Minibinder against a DUF5069 domain-containing protein: what each mutation did at the interface

The target is a DUF5069 domain-containing protein from a Vulcanimicrobiota bacterium, and the binder is an 85-residue minibinder. Every structure and every verdict below is a prediction model's reading of the interface; nothing was measured at the bench.

Target sequence: MPSSQASTARTAALEANAPTMQALDLTKQPPRSPKEELDGLVMLPRTIDKLRASLPGGNMGAYQIPGFSESMLEAIGVSEDELRDAVEQASSDEDVVVWLRGHADKSKYREFSERMRNRTLNDLENPARFRERYPIVNERPDLHYLMDVLEADDRQMFAK

Starting binder: EEELSEEEIEREAWEIFYEQFEYIKRQLKKKYSEDELEELLFKLEFNFSEFLKEKLEEGGTLRELRYDTYRFFQRNLSDIEGFKN

A model of the two together, with the target as the first chain:
């Protein structure tokens, strides 16, 4: 009895009417660069990607929300759980932007973004611990900005 | 609608747990011997079993299971230098 074709077609139609963002596998590719902005906020595309990796079918790999993404969330007054729910319900980055415009303190976006872009190894409370987490800094003394360190580490982690 | 039994939910949770532990272990090997890693794993397994028991008692859903498991590792290994921003 060929019941699966009709059921599959109906399921596909329902999913098209209520789309959500696709899960990501961060064992196969890095999240977007911390330098990328969405609606004027750095780290936001990267944080969305890490949360997408936490959805069913995803894989967060070695990445975490605590740290820089957590700092972004604290700065804009949004909890991790709230943003996770928004990402799960979103069909695109724009849906997340719309949600944030109703829940985040946008007056903090520029301040946080400028601060994060300009953070260096010298700004860290515990630079020795950061060097342990990102040993590439010892190989690349030209790396000073934390965002450059994250990009270089991403490239090294997924180098073929 | 098919409902997963508690046994099936627990099986999926442990699969995610071991998947994640094996992946992050690469960084852990830089600091820990095999014996230390085995002791860490036993501690994590115990803590995760208690964590999972609480989640099931709260009526946790399979939909949130993967997220909850990743956050379990991030919270329990916050002193480990293996997780990336």
């Amino acid at each position: 009895m060929p019941s699966s074709q009709a059921s599959t077609a109906r399921t596909a139609a329902l999913e098209a009417n209520a789309p959500t963002m696709q899960a990501l596998d961060l064992t196969k590719q890095p999240p977007r660069s911390p330098k990328e902005e969405l609606d004027g906020l750095v780290m936001l595309p990267r944080t969305i990607d890490k949360l997408r990796a936490s959805l069913p079918g995803g894989n967060m790999g070695a990445y975490q929300i605590p740290g820089f993404s957590e700092s972004m969330l604290e700065a804009i007054g949004v909890s991790e759980d709230e943003l996770r729910d928004a990402v799960e319900q979103a069909s695109s980055d724009e849906d997340v932007v719309v949600w944030l415009r109703g829940h985040a303190d946008k007056s903090k976006y520029r301040e946080f973004s400028e601060r994060m872009r300009n953070r260096t190894l010298n700004d860290l409370e515990n630079p020795a611990r950061f060097r342990e987490r990102y040993p590439i800094v010892n190989e690349r003394p030209d790396l000073h900005y934390l965002m450059d360190v994250l990009e270089a580490d991403d490239r090294q982690m997924f180098a073929k | 609608e098919e409902e997963l039994s508690e046994e099936e939910i627990e099986r999926e949770a442990w699969e995610i747990f071991y998947e994640q532990f094996e992946y992050i272990k690469r960084q852990l090997k830089k600091k820990y011997s095999e014996d230390e890693l085995e002791e860490l794993l036993f501690k994590l397994e115990f803590n995760f079993s208690e964590f999972l028991k609480e989640k099931l008692e709260e009526g946790g859903t399979l939909r949130e299971l993967r997220y909850d498991t990743y956050r379990f590792f991030q919270r329990n290994l916050s002193d480990i230098e293996g997780f990336k921003n």

The starting design sat on the target with two helices and its C-terminal tail. On the binder's first helix, Q20 hydrogen-bonded to the backbone of the target's G61, and Y23 packed against T27, G61 and A62. The third helix carried a longer row: R63 paired with the target's E88, R66 reached the backbone of G58, Y67 packed on S54, E80 and R84 and hydrogen-bonded to E80, Y70 covered N59 and M60, R71 lay on P66, and Q74 lay on Q64. In the tail, D79 and E81 formed salt bridges with R129 and R133, F83 packed on A62 and Q64, K84 made a salt bridge with D153 among many other contacts, and N85 bonded around R46, F68 and Y134. Mutations were tried on the best design so far, which I call the baseline.

Trial 1 combined R to K at position 71 with G to P at position 82. The pair scored below the baseline, which stayed as it was. Binder R71 had packed on the target's P66; K71 lost that and made only loose contact with E80 and D81. P82 touched A62 as lightly as G82 had. Lysine's slimmer end group may cover a proline less well, but the two mutations were not separated.

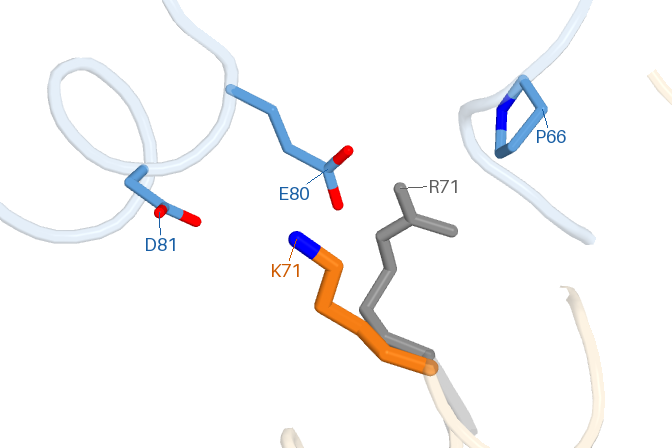
Close-up of R71K, with the old side chain in gray, the new one in orange and the target's P66, E80 and D81 in blue. Only one of the repeated predictions is pictured each time, with dashes for its possible hydrogen bonds; the description keeps to bonds found in a majority of the models.

Trial 2 was Y to E at position 70, on the third helix. Predicted binding was far weaker, and the baseline was kept. Y70 had packed on the target's N59 and M60. With E70 the model could not settle on a placement, so there are no new contacts to trust. A likely reason is that a small, charged glutamate cannot replace a broad aromatic ring against M60.

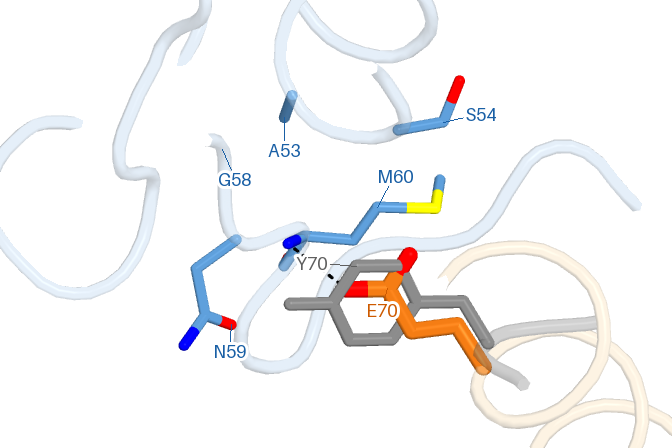
Close-up of Y70E, with the target's A53, S54, G58, N59 and M60.

Trial 3 put two mutations on the first helix, R to E at position 11 and Q to D at position 20. Together they were predicted to destabilize the complex badly, so neither was carried forward. Position 11 had no steady contact before or after. Q20 lost its hydrogen bond to the backbone of G61, and D20 only grazed N59. On the third helix, Y70, R71 and Q74 lost packing on N59, P66 and Q64, while R63 gained packing on P56 and Y70 a bond to the backbone of Y63. Aspartate's shorter side chain may explain the lost G61 bond, though R11E could have contributed to the result.

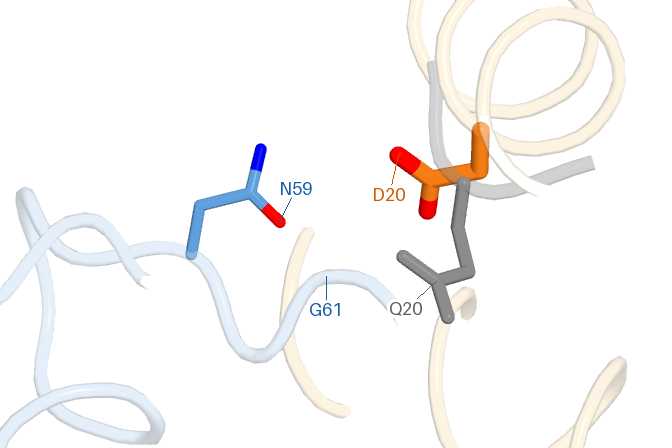
Close-up of Q20D, with the target's N59 and G61.

Trial 4 was a single mutation, Q to N at position 74. The modelled interface deteriorated sharply, and the baseline did not change. Q74 had packed on the target's Q64, near the end of the third helix. No reliable pose came back for N74. Asparagine has the same amide group on a shorter side chain, so lost reach is the probable problem.

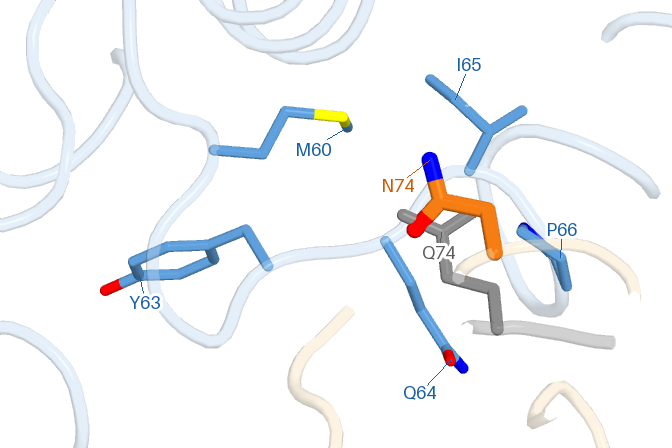
Close-up of Q74N, with the target's M60, Y63, Q64, I65 and P66.

Trial 5 paired Q to A at position 20 with Y to A at position 67. This double mutant scored far below the baseline and was dropped. It removed the Q20 bond to the backbone of G61, along with Y67's packing on S54, E80 and R84 and its hydrogen bond to E80. The model gave no trustworthy arrangement in return. Alanine is too small and nonpolar to supply either set of contacts, but the share owed to each position is unknown.

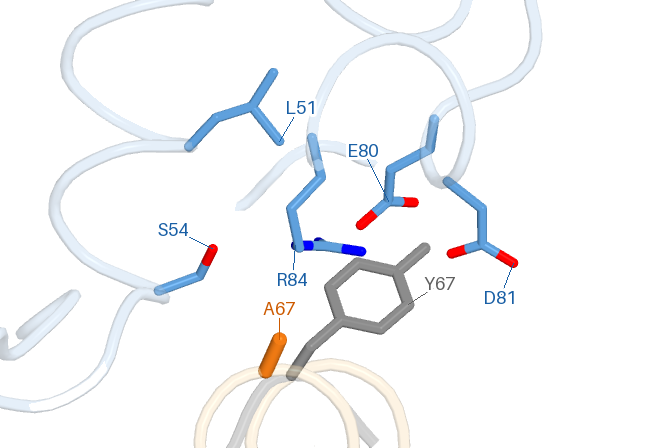
Close-up of Y67A, with the target's L51, S54, E80, D81 and R84.

Trial 6 changed two neighbors in the tail, F to L at position 83 and K to I at position 84. Predicted binding dropped by a large margin, leaving the baseline in place. F83 had packed on A62 and Q64, and K84 had combined backbone bonds to A62 and Q64 with a salt bridge to D153. The variant's placement was too uncertain to read. Isoleucine has no charge to offer D153, which may matter, but F83L was changed at the same time.

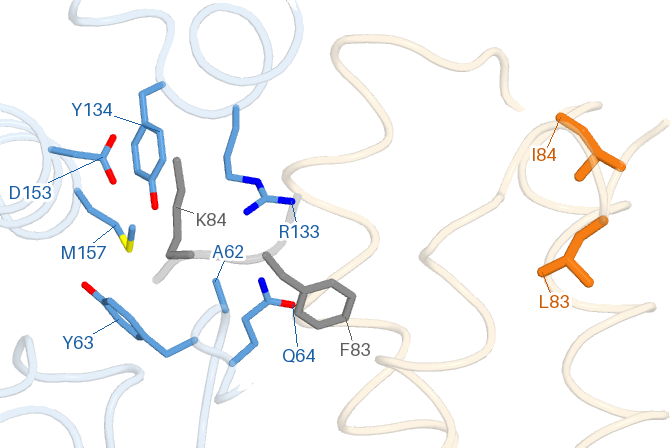
Close-up of K84I and F83L, the variant laid onto the earlier design's pose, with the target's A62, Y63, Q64, R133, Y134, D153 and M157.

Trial 7 stayed in the tail with E to S at position 81 and F to N at position 83. The complex was predicted to be far less stable, and the baseline held. E81 had formed a salt bridge with R133, although it also sat near the like-charged E132; F83 had packed on A62 and Q64. Neither new residue could be placed with confidence. Serine removes a charge and asparagine removes an aromatic ring, so either loss could be responsible.

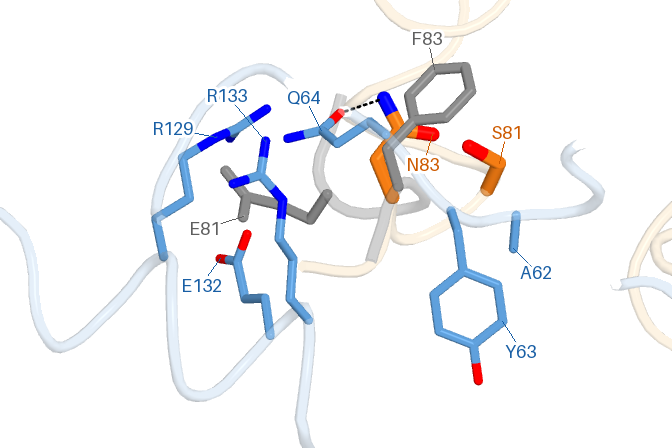
Close-up of F83N and E81S, with the target's A62, Y63, Q64, R129, E132 and R133.

Trial 8 combined R to W at position 66 with G to P at position 82. Predicted binding was far stronger, and both mutations went into the new baseline. R66 had packed on S54 and L55 and bonded to the backbone of G58. W66 packed on L55, P56 and G57 and bonded to the backbone of both L55 and G58. P82 now packed on E132 and R133, and R63 gained packing on P56. A large aromatic ring plausibly suits this loop of small and nonpolar residues, but the gain belongs to the pair, as neither mutation was tested alone.

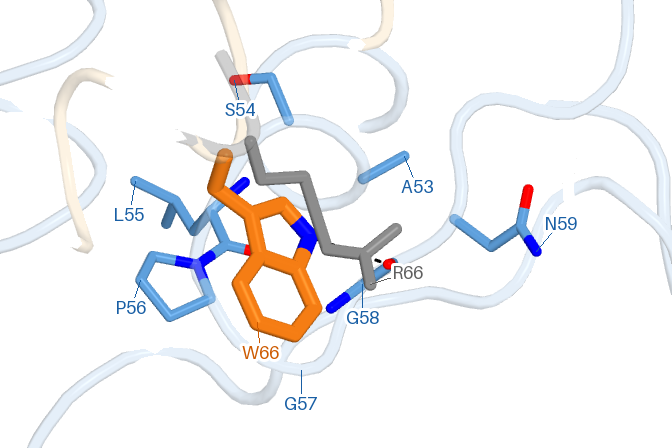
Close-up of R66W, with the target's A53, S54, L55, P56, G57, G58 and N59.

Trial 9 was E to K at position 3 plus K to I at position 84, on the new baseline. It scored far below that baseline and was not kept. Position 3 had no steady contact in either version. I84 gave up the salt bridge with D153 and packed instead on F68, F130, Y134 and L150, and the whole binder took a different pose. A greasy side chain would be expected to favor such nonpolar neighbors, apparently at the expense of the original fit.

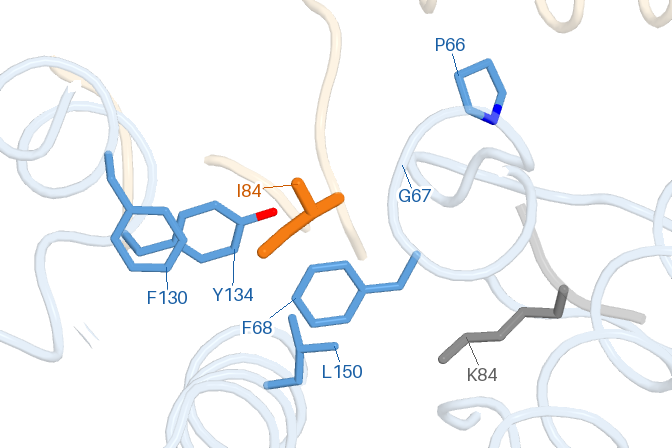
Close-up of K84I, the old binder laid onto the new pose, with the target's P66, G67, F68, F130, Y134 and L150.

Trial 10 joined E to R at position 3 with K to G at position 84. Again the modelled interface was much worse, and the baseline stood. The model offered no dependable position for the mutated residues. Glycine has no side chain, so it cannot make K84's salt bridge with D153 or its bond to the backbone of R133; that is the likelier cause, though E3R is not ruled out.

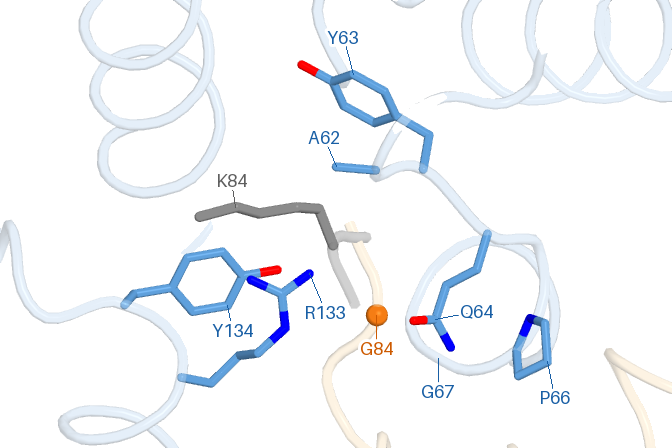
Close-up of K84G, with the target's A62, Y63, Q64, P66, G67, R133 and Y134.

Trial 11 was E to K at position 64, on the third helix. It was predicted to weaken binding greatly, so the baseline kept E64. That glutamate had no steady contact with the target, while K64 came loosely near D81 and R84. Elsewhere, R71 gained a salt bridge with E80 and Y67 lost its packing on M60. Placing a positive charge near R84 may be unfavorable, but these contacts do not fully explain so large a drop.

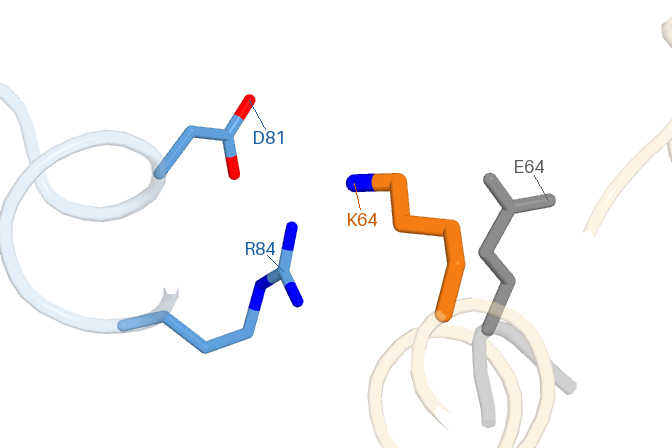
Close-up of E64K, with the target's D81 and R84.

Trial 12 was Y to R at position 67. The complex was predicted to be strongly destabilized, and the mutation was rejected. In the baseline, Y67 packed on S54, M60, E80 and R84 and hydrogen-bonded to E80. R67 kept only the contact with R84 and added a salt bridge with D81. R71 and E81 found new salt bridges too, yet R71 left P66 and Q74 lost its bond to the backbone of Y63. The added charge pairs apparently did not make up for the lost aromatic packing.

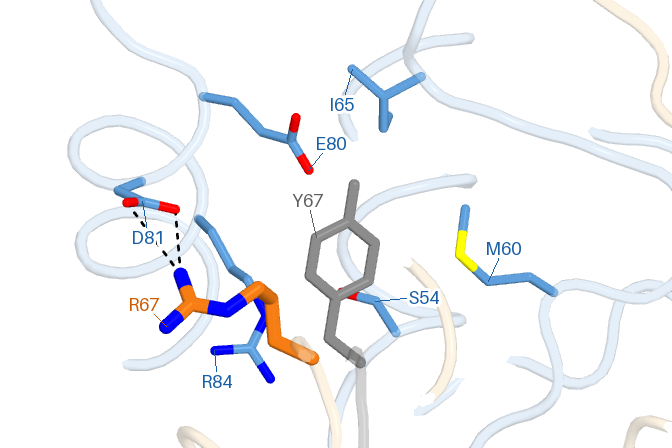
Close-up of Y67R, with the target's S54, M60, I65, E80, D81 and R84.

Trial 13 made Y to F at position 67 together with Q to E at position 74. The double mutant fell far below the baseline, which remained unchanged. F67 still packed on S54 and R84 but lost M60 and E80, including the hydrogen bond. E74 packed on P66 rather than Q64 and no longer bonded to the backbone of Y63. The pose shifted, and Q20 and W66 lost their backbone bonds. Phenylalanine lacks the hydroxyl needed for the E80 bond, but the effect cannot be divided between the two positions.

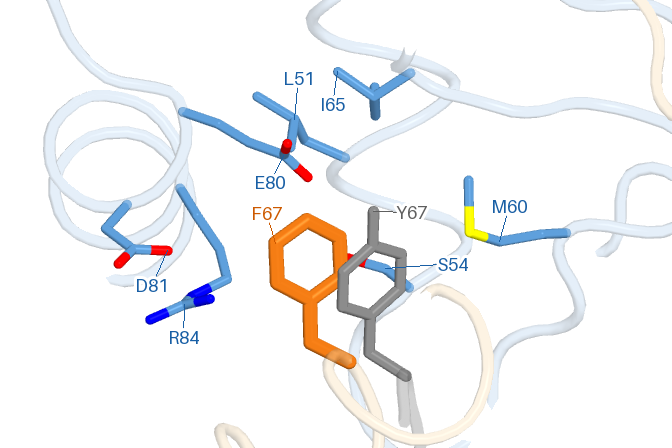
Close-up of Y67F, with the target's L51, S54, M60, I65, E80, D81 and R84.

Trial 14 was R to K at position 63. Predicted binding was about the same, so the baseline kept its arginine. R63 packed on P56 and E88 and formed a salt bridge with E88. K63 held all of that and added a salt bridge with D85. Both side chains are long and positively charged, which probably explains why the acidic pair on the target accepted either.

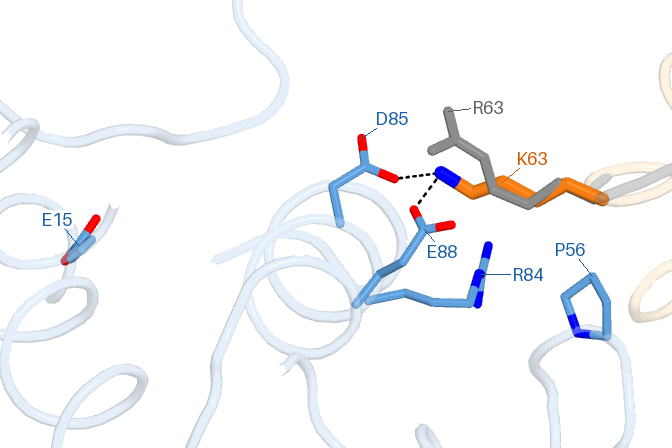
Close-up of R63K, with the target's E15, P56, R84, D85 and E88.

Trial 15 was I to Y at position 24, on the first helix. The interface was predicted to be far worse, and the mutation was discarded. I24 had only brushed G61. Y24 bonded to the backbone of G61, but Q20 lost its own bond there and Y23 lost its packing on A62. The bulkier tyrosine may have crowded out its neighbors, gaining one contact at the cost of two.

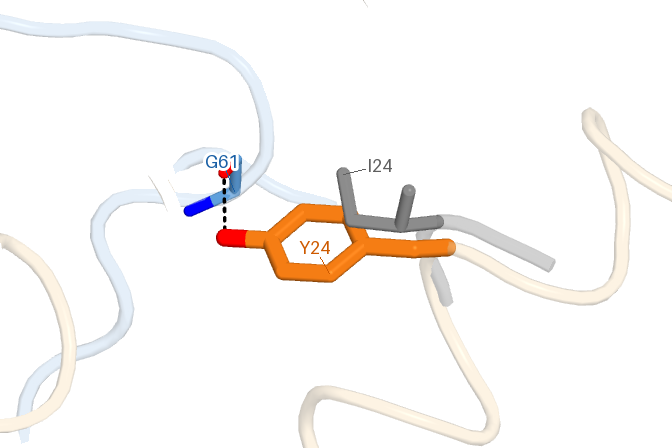
Close-up of I24Y, with the target's G61.

Trial 16 was Q to V at position 74. It scored far below the baseline and went no further. Q74 had bonded to the backbone of Y63 and packed on Q64; V74 packed on P66 instead. Q20, W66 and Y70 also lost hydrogen bonds, to G61, G58 and N59 respectively, while R71 gained a salt bridge with D81. Valine cannot hydrogen-bond through its side chain, which likely accounts for the loss at Y63.

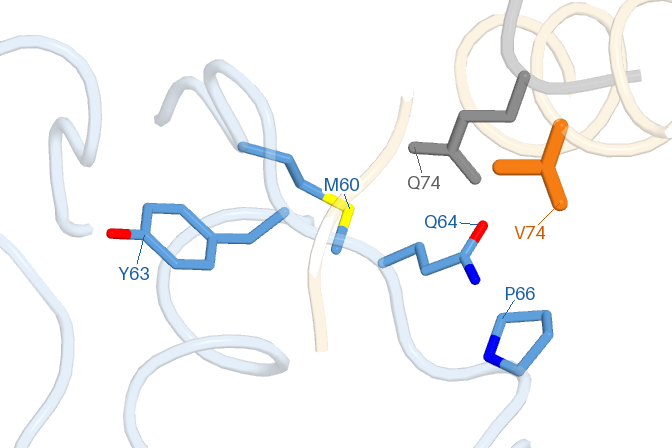
Close-up of Q74V, with the target's M60, Y63, Q64 and P66.

Trial 17 was E to R at position 19, on the first helix. It scored plainly above the baseline and became the new one. The contacts hardly changed: E19 had lightly touched N59, and R19 lightly touched G58 and N59. Those target residues are uncharged, so the contacts do not explain the gain.

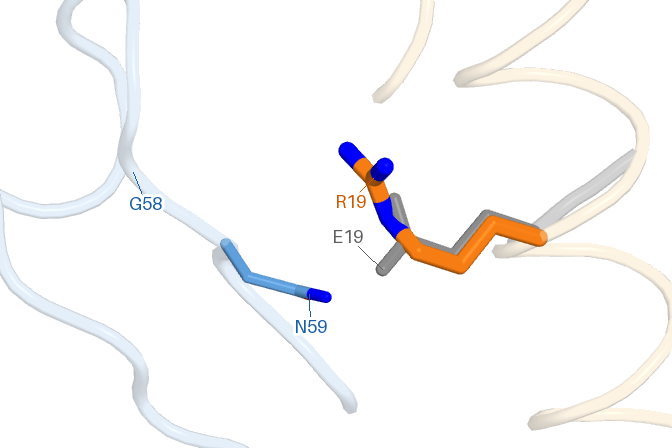
Close-up of E19R, with the target's G58 and N59.

That last baseline is the best design overall, carrying E19R, R66W and G82P, and it was predicted to bind far more strongly than the starting design.

Final binder: EEELSEEEIEREAWEIFYRQFEYIKRQLKKKYSEDELEELLFKLEFNFSEFLKEKLEEGGTLRELWYDTYRFFQRNLSDIEPFKN

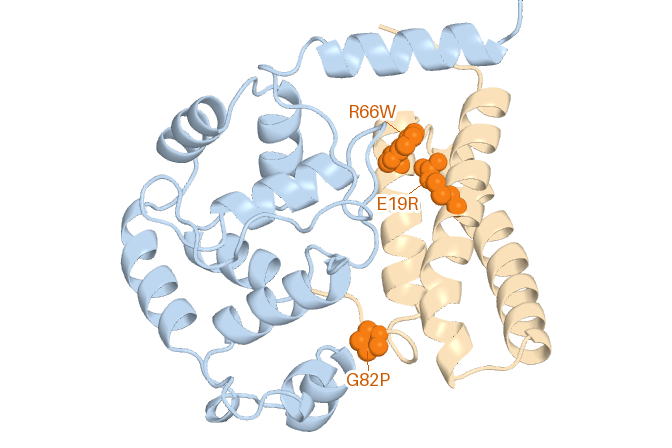
The whole final complex, with the target in pale blue, the binder in pale orange and the side chains that differ from the start as orange spheres.

What do the predictions favor against this target? Along the third helix, they favor a large aromatic at position 66 over the target's L55 to G58 loop, with the caveat that W66 arrived together with P82. Position 67 wants tyrosine: arginine alone was far worse, and alanine and phenylalanine failed in company with other mutations. Position 70 also favors an aromatic over a glutamate, against N59 and M60. Position 74 wants glutamine's length and its amide, since asparagine and valine each failed alone. Position 63 needs a long positive side chain facing D85 and E88, and either arginine or lysine serves. R71 over P66 looks worth keeping, though its lysine swap was tested only alongside G82P.

On the first helix, Q20 is best left bonded to the backbone of G61. Its replacements were always paired with other mutations, but that bond was also lost in several of the poor single mutants. Position 24 should not be made bulky like tyrosine, and arginine at position 19 helps for reasons the contacts leave open.

In the tail, keep K84, whose positive charge meets D153, and the aromatic F83 over A62 and Q64. Every replacement at either position came out far worse, always with a partner mutation. Avoid trading K84 for a greasy residue, which went with a different pose in one trial, and avoid adding positive charge at position 64. More broadly, a new salt bridge or hydrogen bond is a poor bargain here if it costs the contacts that neighboring residues already make.